Q: What is the starting design, and how does it sit on its target, a bacterial Lon N-terminal domain-containing protein?

Target: MSINLPPKVLPEILPVFPLTGALLLPGTVLPLHIFEPRYRNMVEDALQAEGVFGMIQPVVPRQDNRPSPGADKETPELYKVGCAGYIERWQKLSDGRYMIQLKGLNRFRAEVEMPLHRGYRRVKAYYGDFPDSTARPDWRCDRVALIRALEEYGKAHGLQVESSQLDRSTDFDLVNLLGVALPFHPAEKQALLEAPSVKDREEVLVNLLQLGAGPTAAGSDTPTRTVN

Starting minibinder, 81 residues: MERSLAEQVRARARRAIARGDRDELDYLFGSPDDDDEESLLAEQARKLAAEYKLPSPEAIADALFDVYVELYEEIRRVRRQ

Computed backbone of the complex, before any changes:
Amino acid sequence: MSINLPPKVLPEILPVFPLTGALLLPGTVLPLHIFEPRYRNMVEDALQAEGVFGMIQPVVPRQDNRPSPGADKETPELYKVGCAGYIERWQKLSDGRYMIQLKGLNRFRAEVEMPLHRGYRRVKAYYGDFPDSTARPDWRCDRVALIRALEEYGKAHGLQVESSQLDRSTDFDLVNLLGVALPFHPAEKQALLEAPSVKDREEVLVNLLQLGAGPTAAGSDTPTRTVN
Amino acid sequence: MERSLAEQVRARARRAIARGDRDELDYLFGSPDDDDEESLLAEQARKLAAEYKLPSPEAIADALFDVYVELYEEIRRVRRQ
């Protein structure tokens, strides 16, 4: 059986998987194919412990600044906020690679980075800045505005919105699900992640949906606007 | 009665395997040469959700996981050719 229960306690020393463009939020699931030896080590170590590691983005996107081959030994600067998840489902493949589904638990702040362990990075994680990591079944968003923005965004991006599927989620889960599932840019995903509350995340999400529904050149609204 | 998403993805993958169609396998499951590790299946799930007119990429992500795990050895054999 390759399914884990959520842990009762989050680790103070958190293994991290730096991945540009990855977004994990509490209650969401991120499918990952783990093939690099250092990250196979991380998964193996996590499975022998709490089954937990954190997703976090490097500050420099993997584009023109991509490391050369062998870059697994480099330690690029990371953003300060990530999301810890547990390995809810996993399968070790015949060549030692892993397929996993990482379930988001709690956002964290990376306070201190530890030395490399078996090739992967670890941080001392602080979870106390993120009280909204627990599901809020009573919280309500502006569903009419959100669905309208989502429909316009989907039309612009060839995505079909099925409203009956949206009705199955709590509003808290819906906001986080949409943030993870939609093809936002890495900096936009980081803004969604760093939103102080789910209410703030809803506002970021609706703004991103509206901007993407009337597409401008990539990043043009940000770099061509006068910043106040 | 419509086939499940997993059955549809499996059938598509098996056709690609039978034809040695690496491009189709990379479309479904990502290229092994991609060094961008951001949820390779998530991007495939996003593209396929649009193609299959699904409400979200998560609707097909489990199907991609299940089929890739099931057919992994056969996919590897095609990719090594």

A: All structures and changes in binding here are computed, not measured. The binder lays helix 4 across the target's strands: F65, Y68 and V69 gather around target M99, while Y72 reaches target L93 and D95. Binder D66 and R76 form salt bridges with target R89 and D95, respectively. A binder loop carrying E37, E38 and L41 runs past target F17, P31 and F35. This design is the first baseline.

Q: Does D35E/Y72Q strengthen the binder's predicted hold?

A: No, predicted binding gets far weaker. In the baseline, binder Y72 rests against target L93 and hydrogen-bonds to D95, whereas the binder's loop residue D35 only grazes target R66. The variant has no reliably placed binding mode. Losing the aromatic ring is the likelier cause, but this step doesn't separate the edits.

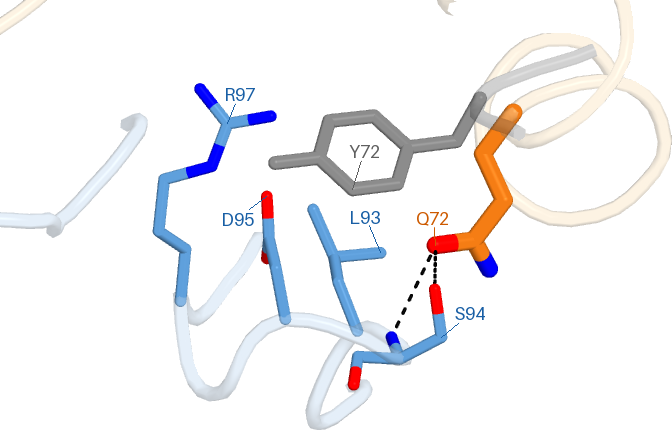
Y72Q near target L93, S94, D95 and R97, with the old side chain gray, the new one orange and target residues blue. The close-ups each come from a single predicted structure, whose polar contacts are dashed; the text follows the consensus of the predictions, so the two can differ.

Q: Is Y68V expected to bind worse than the baseline?

A: No, they're predicted to be comparable. On helix 4, the smaller valine keeps the contact with target M99 but no longer reaches H33. The binder shifts, and its A61 backbone gains a hydrogen bond to target Q101, which may compensate. The baseline stays.

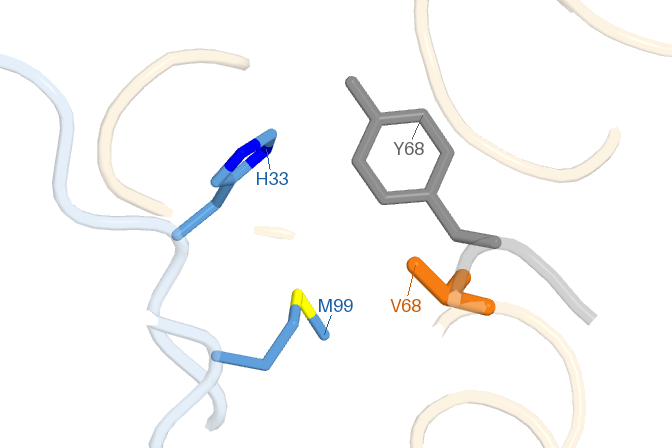
Y68V beside target H33 and M99.

Q: Which way does A50H/K53Q move predicted binding?

A: Neither way appreciably, so neither edit is kept. Binder H50, in helix 3, touches target L159 and hydrogen-bonds to the G158 backbone, where alanine had no steady partner. In the following loop, binder Q53 turns a faint contact with target Q160 into a hydrogen bond. Such bonds may only repay the cost of displacing water.

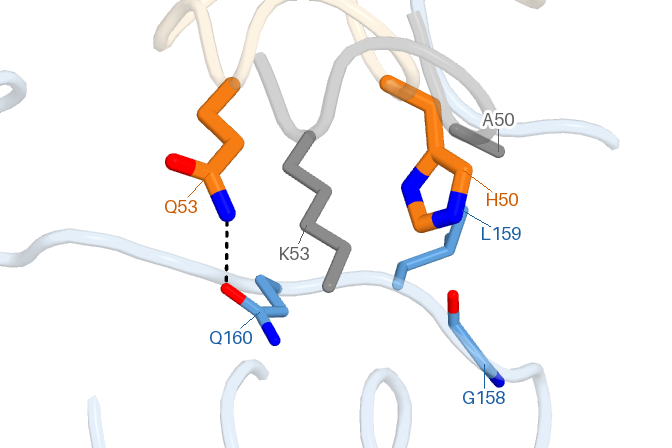
A50H/K53Q with target G158, L159 and Q160.

Q: Does R46N/K53G tighten the modelled grip?

A: Yes, predicted binding is far stronger, and this becomes the baseline. Binder R46, in helix 3, held a positive charge near target K189; neutral asparagine just brushes that area. Binder G53 forms backbone-to-backbone hydrogen bonds with target Q160 and E162. The binder resettles, bringing its L54 onto target L150 and its A45 onto target P31. Relief of repulsion and glycine's backbone freedom could both contribute.

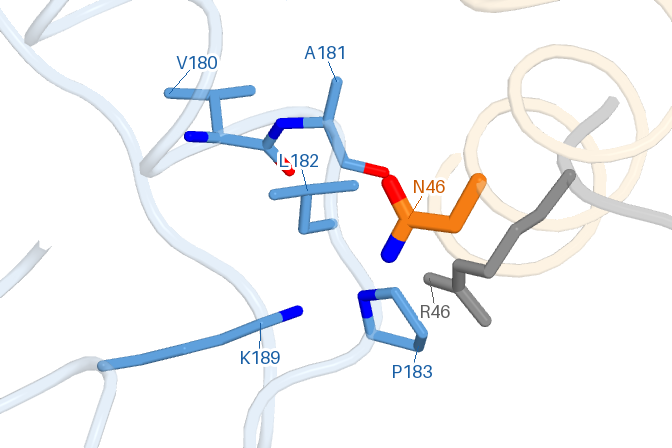
R46N among target V180, A181, L182 and K189.

Q: Is L54N predicted to be worse than this new baseline?

A: Yes, worse. The binder's loop leucine nestles against target L150 and L182, while asparagine meets target Q165 instead, and the binder shifts. A polar amide is probably a poor substitute against those two greasy side chains.

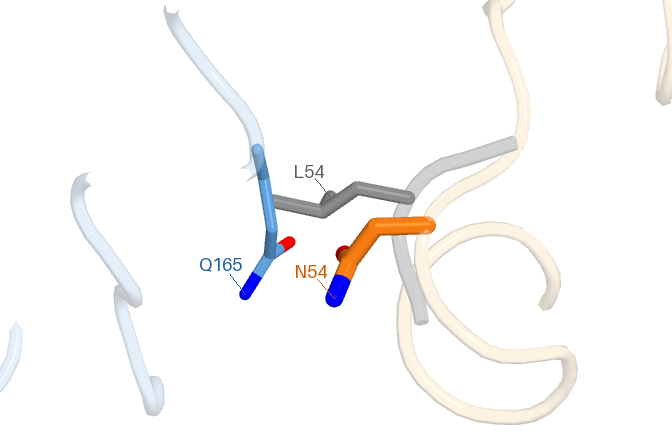
L54N near target Q165, with the old binder laid onto the new pose.

Q: In which direction does D35A take binding?

A: Downward: predicted binding deteriorates. Binder D35 has no steady target partner in this baseline, and alanine only skims target F35. Binder A61 also loses its packing against target Q101, but the contacts at the edited loop position don't explain the decline.

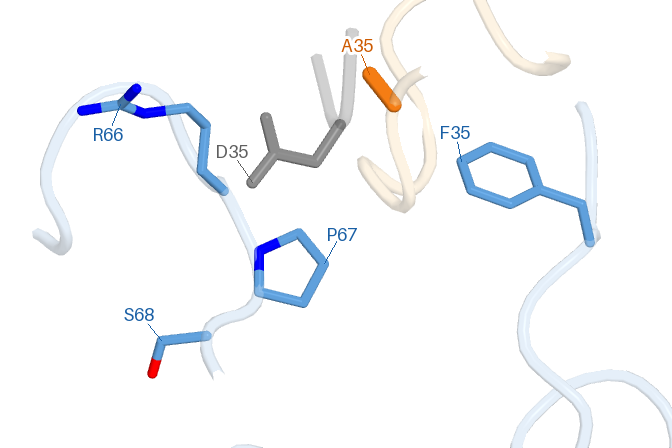
D35A with target F35, R66, P67 and S68.

Q: Does D36K/F65I strengthen computed binding?

A: No, it gets far weaker. Binder F65 spreads its ring from helix 4 across target R89, W90, M99, I100 and Q101; of these, isoleucine retains only M99 and Q101. At binder loop position 36, lysine makes glancing contacts where aspartate had no steady ones. The shrunken footprint is a plausible cause, though the charge reversal may matter too.

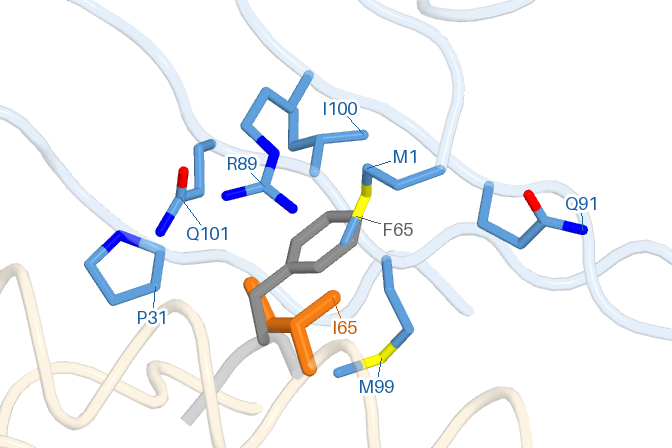
F65I facing target R89, Q91, M99, I100 and Q101.

Q: Is G53T a poorer binder than the baseline in the predictions?

A: Yes, far poorer. The backbone hydrogen bonds to target Q160 and E162 disappear, leaving threonine faintly touching target Q165, and binder L54 leaves target L150. Lysine and glutamine also lacked that backbone pairing, which suggests the loop needs a shape or close approach that glycine allows.

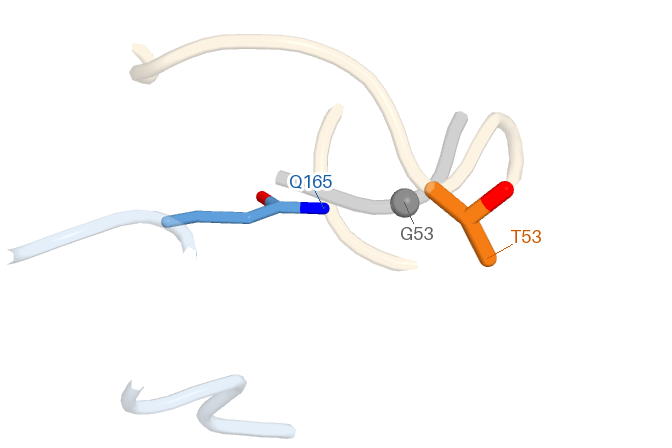
G53T near target Q165, with the old binder overlaid on the new pose.

Q: Where does binding go with D36A/L64Q?

A: Down, according to the prediction. Binder A36 grazes target F35, R66 and P67, where aspartate had no steady contact. On helix 4, L64 lightly touches target P31 and M99, and glutamine keeps only the former. These small differences explain little, although binder A45, L54 and A61 also lose packing.

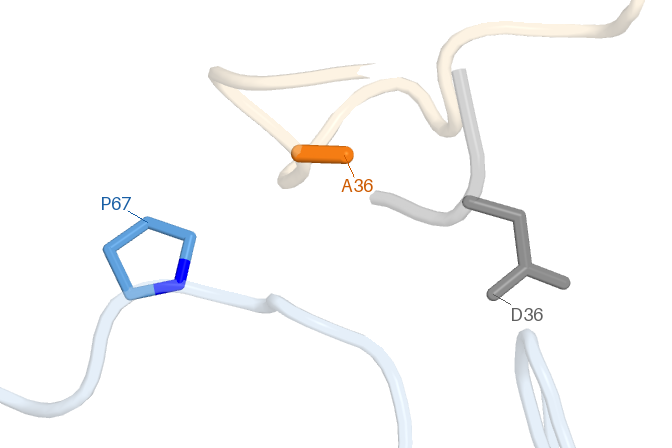
D36A near target P67, with the old binder superimposed on the new pose.

Q: Does L41M improve the binder's expected hold?

A: Yes, it strengthens predicted binding and joins R46N/K53G in the baseline. The binder's loop leucine touched target P31, L32, H33 and M99, whereas methionine lies against M99 alone. A flexible, unbranched chain might fit with less strain, but the contacts don't account for the gain.

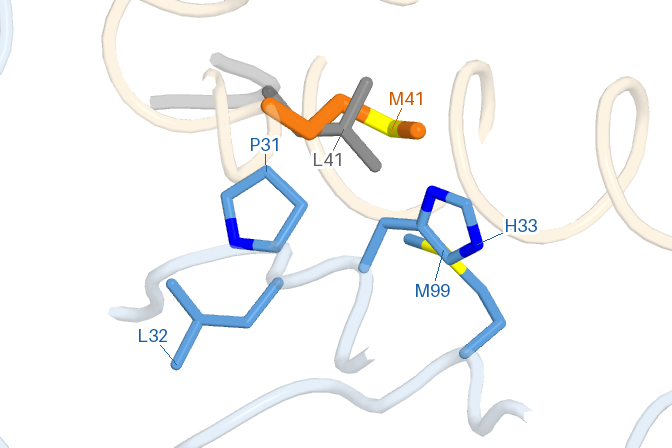
L41M beside target P31, L32, H33 and M99.

Q: Is D36A/E38D worse than that baseline?

A: Yes, it's predicted to bind worse. Binder D36 now has a salt bridge with target R66, which alanine removes. In the same loop, binder D38 touches more of the target than glutamate did and hydrogen-bonds to the backbone of target F35 and E36, yet remains near E36's negative charge. The lost bridge may outweigh those additions, though neither edit appears alone.

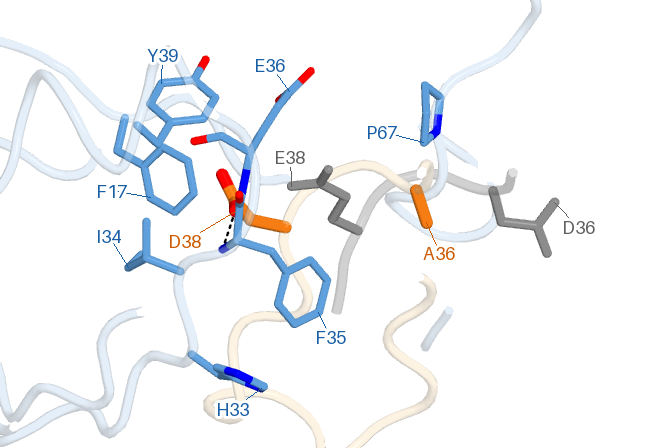
D36A/E38D with target F17, F35, E36, Y39 and P67, the old binder laid onto the new pose.

Q: Does V69T send binding up or down?

A: Neither: predicted binding holds about level, and valine stays. Threonine has a similar shape, keeps this helix 4 position's contacts with target Q91 and M99, and adds L93. The partly polar surroundings seem to tolerate a hydroxyl.

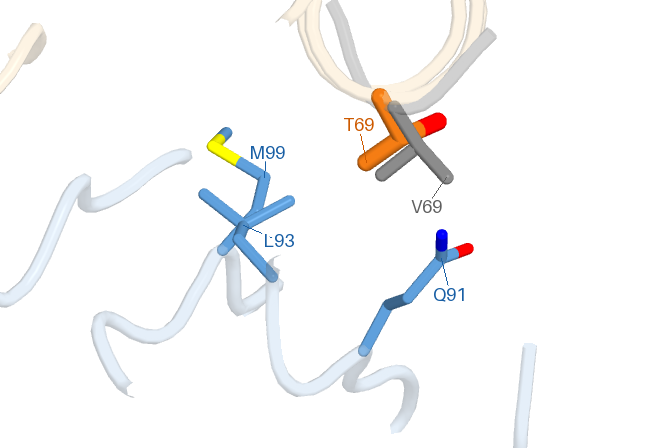
V69T against target Q91, L93 and M99.

Q: Does M41F/A61S strengthen the modelled interaction?

A: No, it becomes far weaker. Binder F41 meets target M99, as methionine did. On helix 4, A61 sat against target V29, P31 and Q101, its backbone hydrogen-bonded to Q101; serine merely brushes P31, and the binder shifts. That snug site may disfavor a hydroxyl, or the rigid ring at 41 may dislodge the binder.

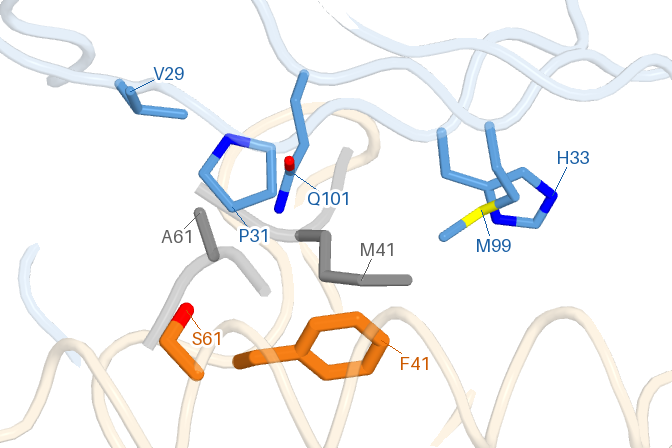
M41F/A61S among target V29, P31, H33, M99 and Q101.

Q: Is E38H/A50F expected to fall behind the baseline?

A: No, predicted binding is comparable, and the baseline stands. Binder H38 trades contacts with target F35 and the like-charged E36 for a hydrogen bond to the target's N65 backbone. Binder F50 reaches target H157, L159, P183 and P223, where alanine hardly met L159. The contacts don't reveal why this brings no gain.

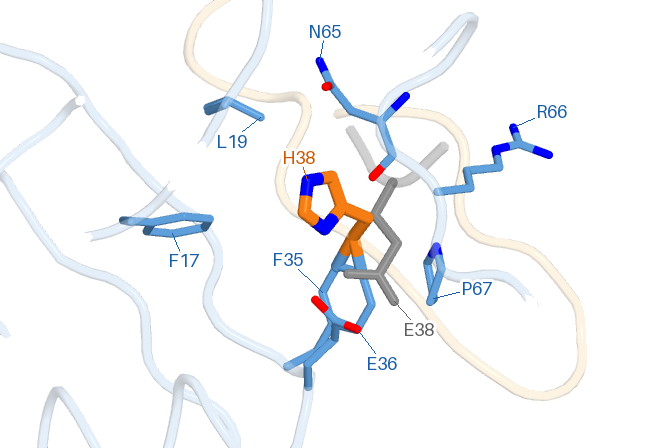
E38H with target F35, E36, N65 and R66.

Q: What is the direction of change for L40E/Y72S?

A: Steeply downward for predicted binding. The binder's loop residue L40 tucks against target F17, L19 and F35 and pairs its backbone with target H33. Binder Y72 covers target L93 and D95. Neither replacement keeps a steady contact. Glutamate presumably suits the hydrophobic patch poorly and serine is too short, but their shares of the loss are unknown.

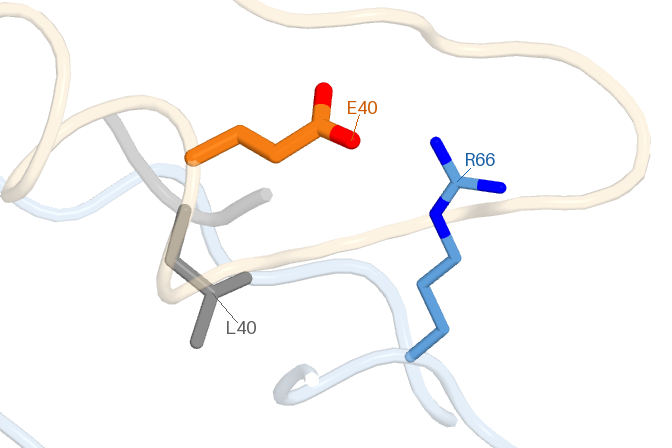
L40E near target R66, with the old binder overlaid on the new pose.

Q: Does Y68F give a stronger predicted hold?

A: No, it stays roughly where it was, so tyrosine remains. Phenylalanine gives up the hydrogen bond to target H33 but still leans on that residue and adds target M99. The hydroxyl appears dispensable.

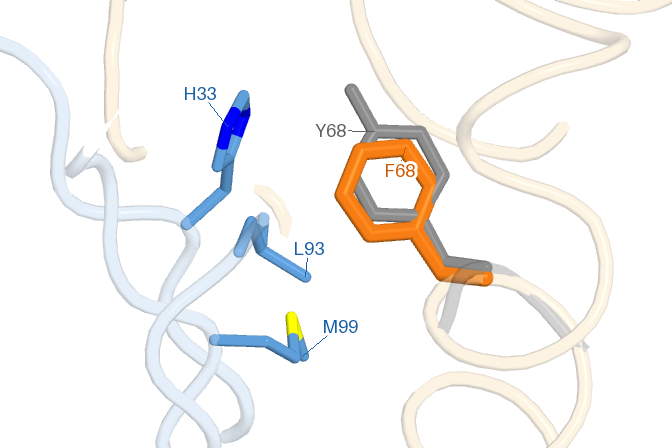
Y68F beside target H33, L93 and M99.

Q: Is F65R worse at binding than the baseline?

A: Yes, far worse in the prediction. Binder F65 covers the target strands at R89 to Q91 and M99 to Q101; with arginine, the binder finds no dependable placement. A positive charge near target R89 may be unfavorable, and together with the earlier isoleucine variant, this suggests that the broad ring matters.

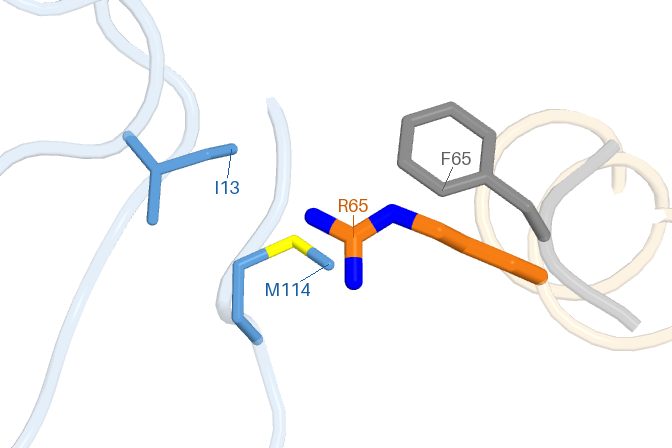
F65R with target I13 and M114, the old binder superimposed on the new pose.

Q: Which way does K47W/Y68N shift binding?

A: Downward: computed binding weakens. Binder W47, in helix 3, reaches target R225, where lysine had no steady partner. Binder N68 loses target H33 and touches M99. Valine also lost H33 on an earlier baseline without a clear penalty, so asparagine's polarity or the added tryptophan may be responsible.

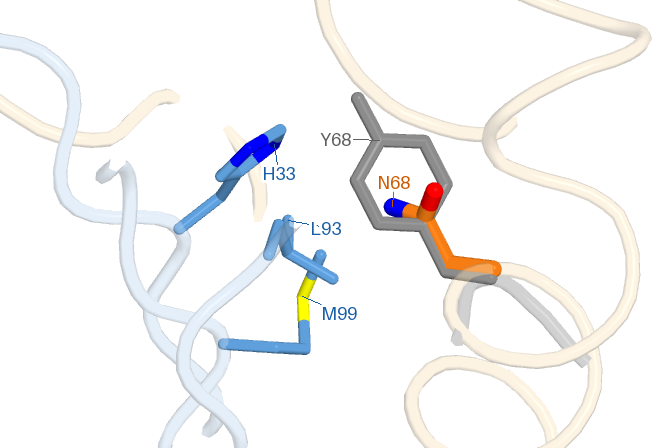
Y68N near target H33, L93 and M99.

Q: Which design comes out best overall?

A: The one carrying R46N/K53G/L41M, which is predicted to bind far better than the start, with a confidently modelled interface.

Final design: MERSLAEQVRARARRAIARGDRDELDYLFGSPDDDDEESLMAEQANKLAAEYGLPSPEAIADALFDVYVELYEEIRRVRRQ

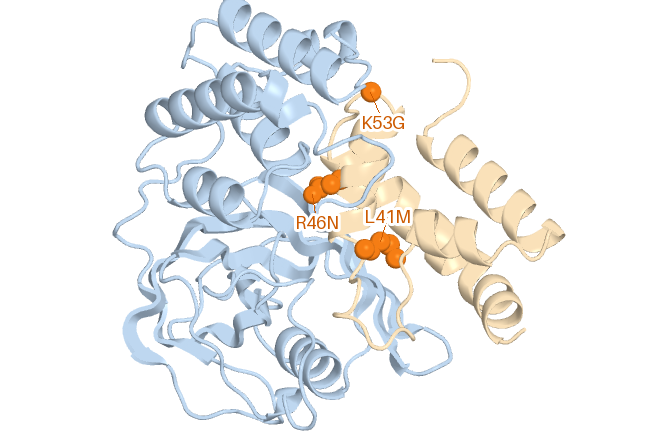
The whole final complex, with the target pale blue, the binder pale orange and the side chains changed by R46N/K53G/L41M as orange spheres.

Q: What does this target want from a binder?

A: The predictions favor a helix across the target's strands, with a small alanine at binder position 61, a broad aromatic ring at 65, and tyrosine at 72 reaching target L93 and D95. Around these, binder D62 and D66 pair with target R89, and binder R76 with target D95.

Elsewhere on the binder, they favor glycine at 53 for backbone pairing, leucine at 54 against target L150 and L182, and methionine at 41 against target M99. They also favor hydrophobic L40 on the patch around target F17, a neutral residue at 46 near target K189, and keeping the binder's aspartates at 35 and 36. The evidence for positions 36, 40, 46, 61 and 72 comes only from paired edits, so it is less certain.

Binder position 68 tolerates valine or phenylalanine, and 69 tolerates threonine. The predictions argue against putting polar or charged side chains at the main hydrophobic contacts, replacing glycine at 53, or assuming that extra contacts alone will strengthen binding.